# Engineering a minibinder against Gtf2

The target is the glycosyltransferase-stabilizing protein Gtf2 from Lachnospiraceae.

Target sequence: MEQIEYLISELPDMRFHIAAHTQVSDRLNKLEAAGNVKVYPQISRQDLDMLWDTCDFYLDINHYYEIYDAVNNAHVRNQMILGFEHTVHHRELMAGEGVFAGTAREQMVLMIKELTENPDRVQRFLSAQQQRKQEIWRNKWKRRENSHGI

Starting binder: MLVFASSPDPIGAAGPPFEGMDEEDRELLARSARSPEARRLASRFLRLRDRLMEENPEQDEAALRAMERLNRRYIRELRELAAQ

Backbone model:
Amino acid sequence: MEQIEYLISELPDMRFHIAAHTQVSDRLNKLEAAGNVKVYPQISRQDLDMLWDTCDFYLDINHYYEIYDAVNNAHVRNQMILGFEHTVHHRELMAGEGVFAGTAREQMVLMIKELTENPDRVQRFLSAQQQRKQEIWRNKWKRRENSHGI
Amino acid sequence: MLVFASSPDPIGAAGPPFEGMDEEDRELLARSARSPEARRLASRFLRLRDRLMEENPEQDEAALRAMERLNRRYIRELRELAAQ
Repeated sequence: MEQIEYLISELPDMRFHIAAHTQVSDRLNKLEAAGNVKVYPQISRQDLDMLWDTCDFYLDINHYYEIYDAVNNAHVRNQMILGFEHTVHHRELMAGEGVFAGTAREQMVLMIKELTENPDRVQRFLSAQQQRKQEIWRNKWKRRENSHGI
Repeated sequence: MLVFASSPDPIGAAGPPFEGMDEEDRELLARSARSPEARRLASRFLRLRDRLMEENPEQDEAALRAMERLNRRYIRELRELAAQ
């Protein structure tokens, strides 16, 4: 998980939920010592749906292949999706300001703080994020029309 | 692994604006920005929107009219929610 310790330490007022489909390592369990972290080993579908339905953010910061179709599930629940350029899955679904260079962890923290403090910023962020699906739908039509001419 | 985060204060948001939305409706979206109920409504709308897009890959005239009906239904339900 890219920069997870930094994010936890710089956002002490946020509550982090780390869901694993497997048993978890001692290193991962030790993150709970920060006091604002809960780890879910072998997460049940019921608990996972609860996290999608109730959390404000999905942080797409894991290097591995996407599990549970997590970006699409977060997207349809209108969660704010942020990540790094090298960790995001389905970048085409994300707001441009939600994707950060791997060296820009401070800018990610500043964006999260701004979103927690500013409802108008949240609305703009989520509007941009949701427009990405509509853009994909429109562009799909243009590619099909052009493929018959090319 | 999946990483989620929550603020201690509710962060709600209405769904996205759409073409043809007038000023009154845009103000309604803004007023709904901290409403968990408006967020749940938006999620229901987004599921319906995604299904419509999947079922209509060609975006023909019937698909566009169905999207317009869905958008009008969403704003009507948001207005009803705000009137409570």

All structures and effects described here are model predictions, and none has been checked by experiment.

## The long loop and helix 2

The mutant P16M+L64E ranks higher than the starting design and becomes the running best. Binder P16, in the long loop after the N-terminal strand, rests against target Q130, whereas M16 only grazes target N78. Neither leucine nor glutamate at position 64, in helix 3, holds a steady contact. Binder G15 and R49 gain hydrogen bonds to target N78 and Q134, respectively, so the benefit may be indirect.

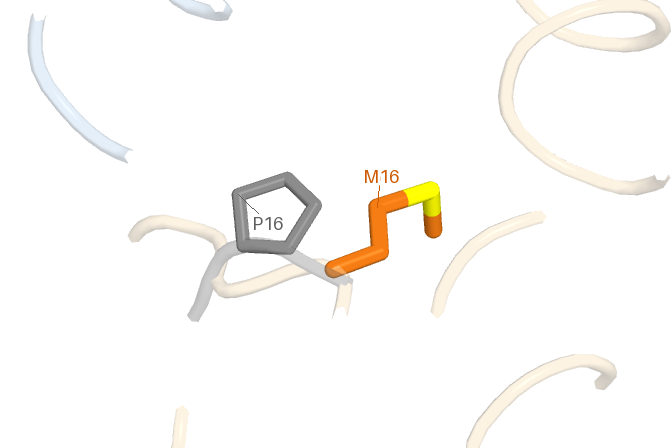
P16M, with the old binder overlaid on the new pose, the old side chain gray and the new one orange; target residues, blue elsewhere, are too distant to appear. These views use one predicted model apiece and draw its polar contacts as dashes; a bond that most other predictions lack is treated as absent in the text.

R39Y+L52E is predicted to be strongly damaging and is discarded. In helix 2, binder R39 hydrogen-bonds to the backbone of target T54, C55 and R77 and forms a salt bridge with target D56. Tyrosine, uncharged and with a single donor group, keeps only the bond to target R77. E52 also gives up the leucine's hydrophobic contact with target W137. Either loss could explain the decline.

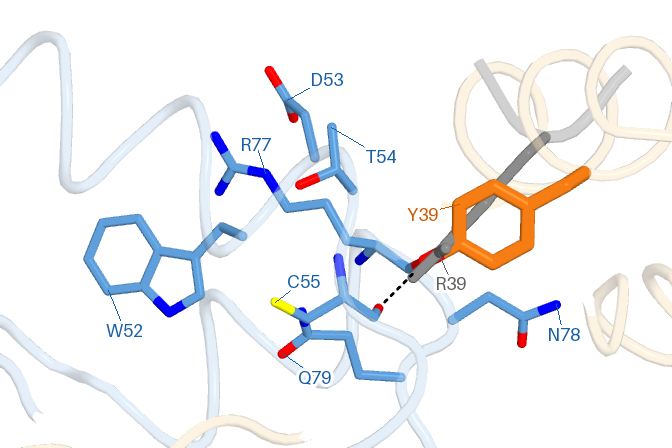
R39Y beside target residues including T54, C55 and R77.

S6R+R39E+Q59G ranks far lower than the running best. No reliable complex is predicted, so only the old contacts offer clues. Binder S6 pairs with the backbone of target R15, and binder Q59 lies against target W137, R138 and W141. Glutamate at position 39 would bring a negative charge toward target D56 and nearby carbonyls, one plausible source of trouble.

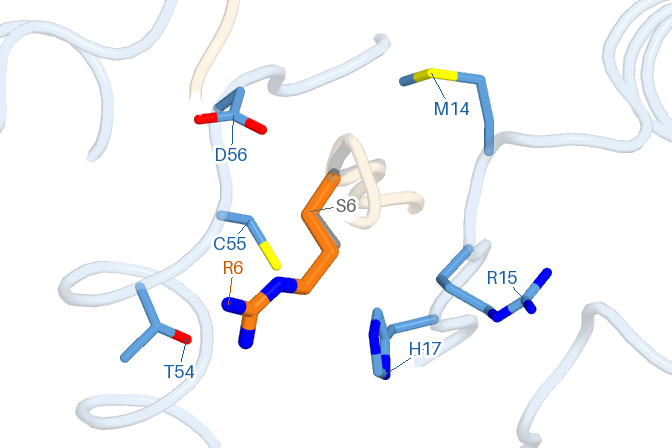
S6R with target residues including R15, H17 and C55.

## The N-terminal strand and the face of helix 2

M1V+L46H is predicted to impair binding severely. At the binder's N terminus, the shorter valine still touches target M1 and A20 but no longer reaches target L28. In helix 2, H46 retains target Q130 while losing the leucine's contacts with target V76 and N78, and binder S43 loses its hydrogen bond to target V76. Packing thus thins at both sites.

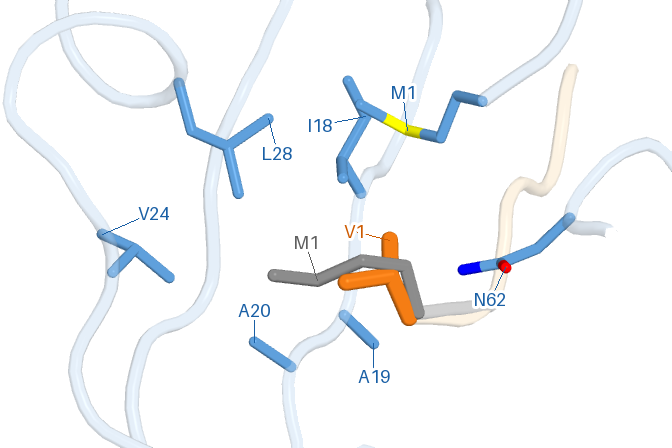
M1V among target residues including M1, A20, L28 and N62.

The mutant G12P+R39Q+R49Y ranks much lower. Glutamine can donate hydrogen bonds, but it is shorter than arginine and neutral, and Q39 makes no lasting target contact. P12 trades a backbone hydrogen bond to target Q123 for contact with target P119, while Y49 merely brushes target Q134, to which arginine is hydrogen-bonded. The repeated declines suggest that binder R39 matters, although other replacements accompany its loss each time.

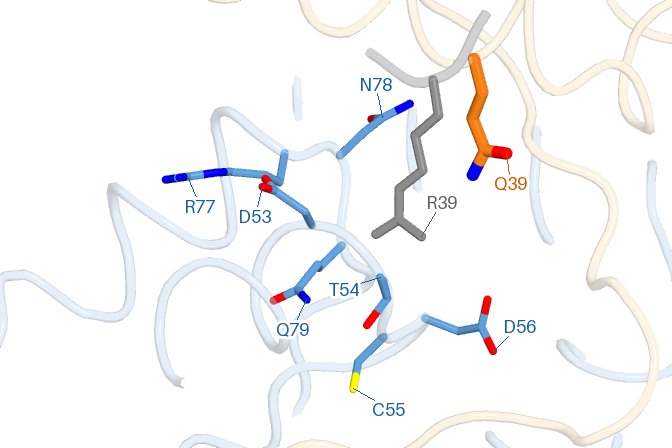
R39Q near target residues including T54, C55, D56 and R77.

F4Y+A5E+A13E is predicted to be highly damaging, and the mutant cannot be placed on the target with confidence. In the running best, the strand's F4 nestles among target L48, L51, W52 and Y58, and its A5 meets target F16 and F57. A hydroxyl and a charge may be awkward to accommodate there together. Binder A13, whose backbone bonds to target N78, changes too, so the cause remains uncertain.

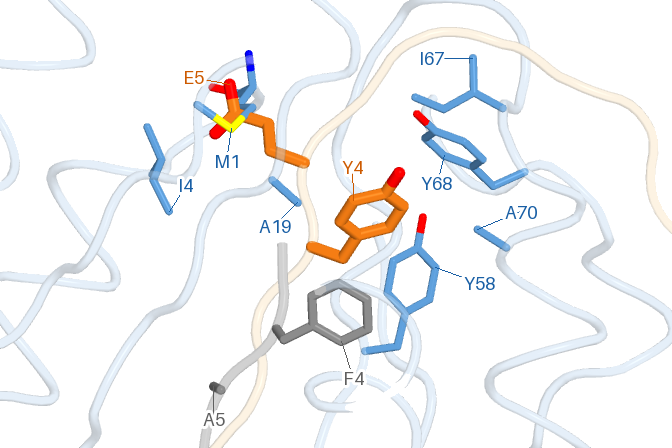
F4Y+A5E overlaid on the earlier design's pose, with target residues including A19, Y58, I67 and Y68.

S35N+L46N+Q59A is predicted to be advantageous, and all three replacements are carried forward. Binder L46 offers only nonpolar packing against target V76, N78 and Q130. N46 still touches target V76, and its amide hydrogen-bonds to that residue's backbone and to target N78, which probably suits this partly polar patch better. A59 stays against target W137 and R138, and position 35 has no stable contact before or after. N46 is the likeliest contributor, but its effect is not isolated.

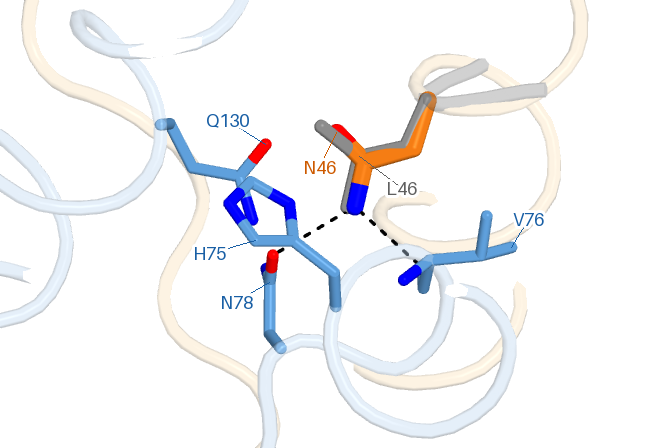
L46N with target H75, V76, N78 and Q130.

## The loops, helix 3 and the end of the strand

G15A+E37R is predicted to be tolerated, with no gain, and the running best stays in place. Binder G15 only skims target N78 and Q123, while A15 makes a backbone hydrogen bond to the latter. Position 37 in helix 2 does not engage the target with either charge, which may be why the reversal passes unnoticed.

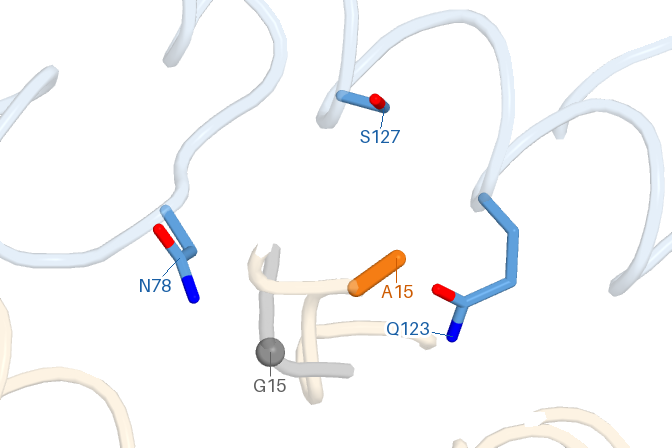
G15A with target N78, Q123 and S127.

M16P+N46L+E64L, which restores three starting residues, ranks lower. L46 cannot make the asparagine's side-chain hydrogen bonds, and P16 keeps target Q130 but loses target S127. In the running best, binder E64 now forms a salt bridge with target R138; leucine preserves the packing there but not the charge pair. The result suggests that these polar interactions are worth more than nonpolar contact alone.

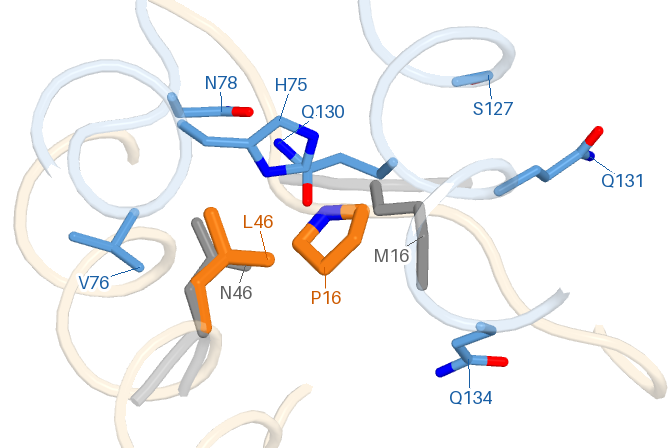
N46L+M16P with target residues including V76, N78, S127 and Q130.

G15A+I75L ranks level with the running best and is not retained. This time A15 only brushes target S127, in place of the glycine's faint contacts with target N78 and Q123. Position 75 in helix 3 exchanges similar hydrophobic residues, neither in steady contact with the target. Binder D50 loses its packing against target K133 without evident cost.

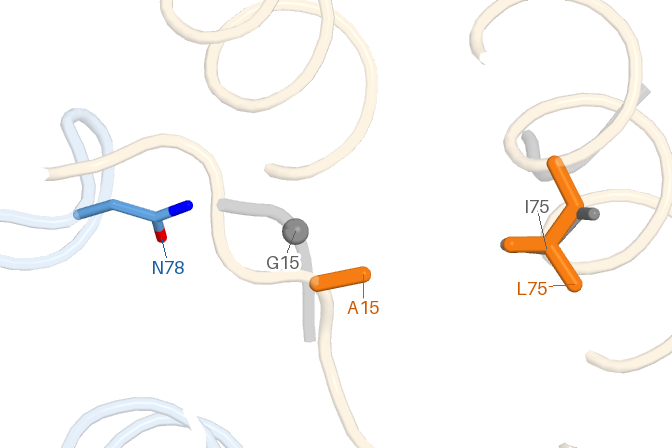
G15A+I75L, with target N78 shown.

S6G+I75L is likewise predicted to be neutral and is left behind. G6 loses the serine's contact with target C55 but keeps the backbone pairing with target R15, and L75 again stays off the interface. Strand pairing uses main-chain atoms, which probably explains why this side chain can be spared.

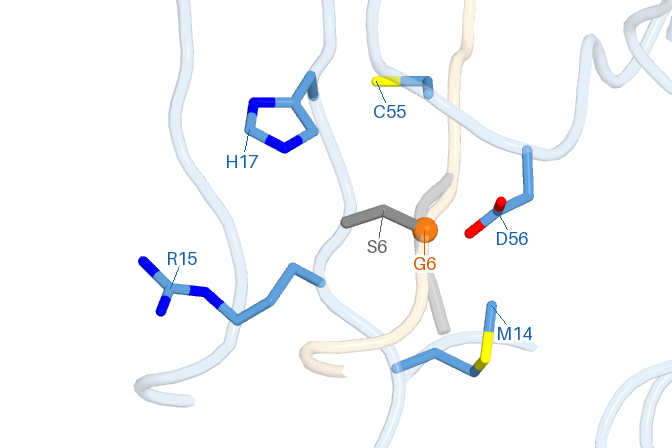
S6G with target M14, R15, H17, C55 and D56.

With A14V+N56T, the ranking hardly moves and the running best stands. Both positions lie in binder loops. A14 lightly touches target N78 and Q123, and V14 is just as loosely placed by target N78 and L126. T56 preserves the asparagine's backbone hydrogen bond to target W137, so neither side chain appears to contribute much.

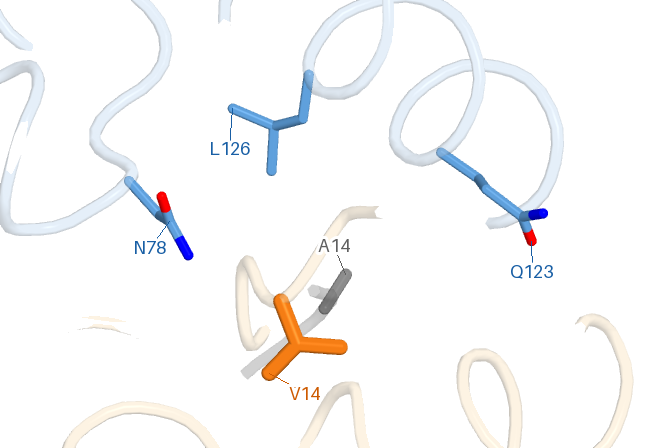
A14V near target N78, Q123 and L126.

## Side chains along the strand and the polar helix contacts

L2Y+A5D+E58L is predicted to impair binding. Y2 keeps most of the leucine's neighbors, reaches target L48 and W52, and hydrogen-bonds to target H21. However, D5 puts a carboxylate among hydrophobic target M14, F16, F57 and L59, where shedding water is probably costly, and L58 loses the glutamate's contact with target W141. A richer set of contacts along the strand need not make a better design.

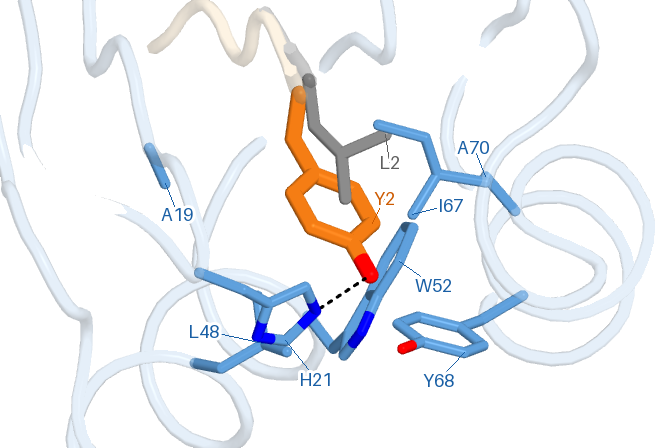
L2Y among target residues including H21, L48, W52 and I67.

S7V+G15A+M21G is predicted to improve binding and becomes the running best. Just past the strand, V7 gives up the serine's side-chain hydrogen bond to target D56, keeps the backbone one, and adds target M14 to its contact with target T116. A15 now settles against target L126 and Q130, while position 21 makes no persistent contact in either form. Added hydrophobic packing is a plausible explanation. Since earlier mutants containing G15A rank unchanged, that replacement is unlikely to account for the gain alone.

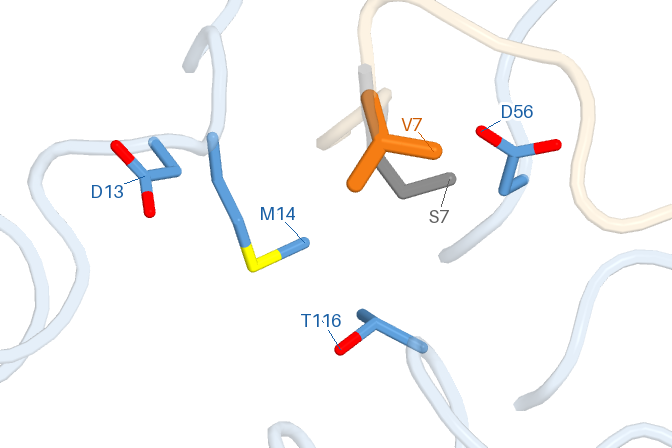
S7V with target D13, M14, D56 and T116.

The reversion N46L+A59Q+E64L ranks far lower. L46 again forfeits the hydrogen bonds to target V76 and N78, and L64 loses both the salt bridge and the packing with target R138. Q59 touches target W137 but, unlike A59, misses target W141. Binder M16 also loses backbone bonds to target S127 and Q131. Both reversion mutants remove N46 and E64, which supports the value of this pair without separating their effects.

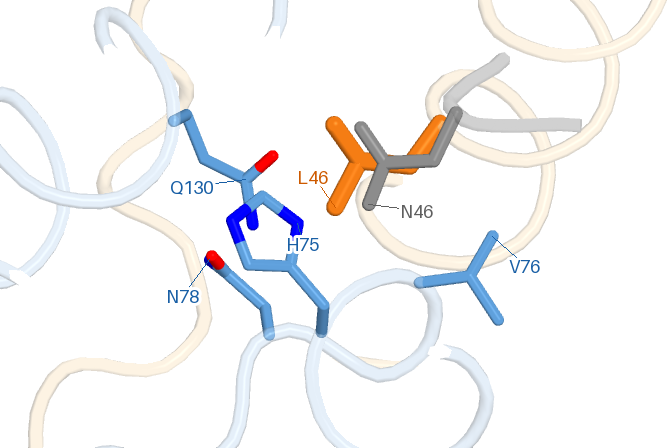
N46L beside target H75, V76, N78 and Q130.

F4Q+A13V is predicted to be tolerated but brings no advantage and is not adopted. Q4 keeps the backbone pairing with target H17 and still meets target L51, W52 and C55, though it loses the ring's contacts with target L48, Y58 and Q79. V13 retains the backbone bond to target N78 and adds packing against target D56, N78 and L126. Either valine compensates, or the aromatic ring matters less than its surroundings suggest.

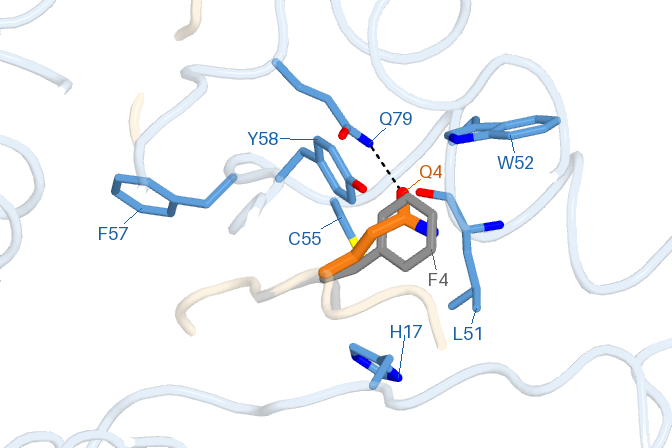
F4Q among target residues including H17, L51, W52 and Y58.

L2Y+A15T+D50E ranks lower than the running best. Y2 again gains a hydrogen bond to target H21 and broader packing while losing target Y68. T15 has the same partners as alanine, and E50 keeps the salt bridge to target K133 but no longer packs against it. These contacts do not clearly explain the drop, although tyrosine at position 2 is common to two lower-ranking mutants.

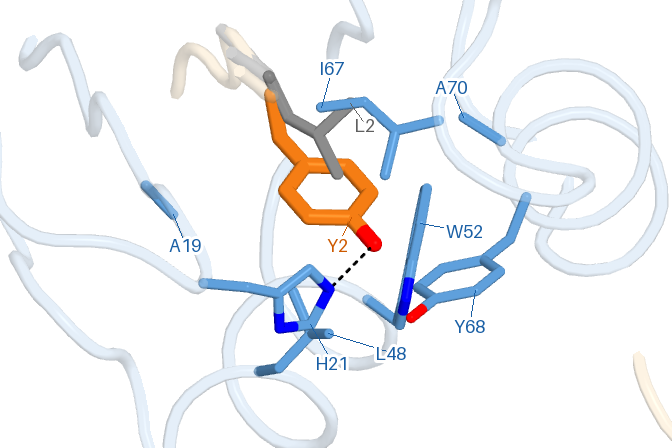
L2Y with target residues including A19, H21, W52 and Y68.

## The interface as a whole

The best design overall carries S7V+G15A+P16M+M21G+S35N+L46N+Q59A+L64E. It ranks far higher than the starting binder, and its interface is predicted with confidence.

Final binder: MLVFASVPDPIGAAAMPFEGGDEEDRELLARSARNPEARRLASRFNRLRDRLMEENPEADEAAERAMERLNRRYIRELRELAAQ

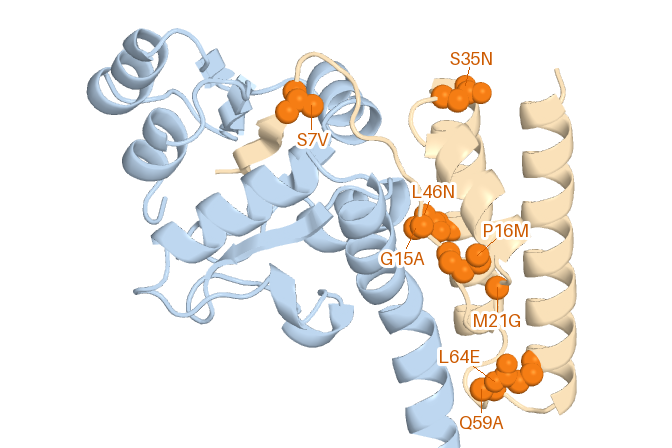
The final complex, with the target pale blue, the binder pale orange and side chains that differ from the start as orange spheres.

The predictions favor a binder whose N-terminal strand pairs with the target backbone on both sides, along target R15 to A19 and D56 to L59. Its side chains are mostly nonpolar: a long M1, aliphatic L2 and V3, a small A5, and V7 just beyond. Binder F4 fills a hydrophobic pocket, although glutamine is tolerated there alongside V13. In the following loop, binder I11 and A15 add nonpolar packing.

On helix 2, the preferred residues are hydrogen-bond donors that reach the target backbone: R39 for target T54, C55 and R77, and N46 for target V76, with a further bond to target N78. Binder D50 and E64 supply negative charges opposite target K133 and R138, while binder L52, M53, A59 and M67 surround target W137 with nonpolar surface. Binder positions 6, 14, 37, 56 and 75 accept the replacements tried in neutral mutants.

The predictions argue against replacing R39, placing an acid at position 5, or returning N46 and E64 together to leucine. Tyrosine at position 2 and the pairing of V1 with H46 also fare poorly. Because every mutant combines replacements, these preferences are inferences, firmest where several mutants agree.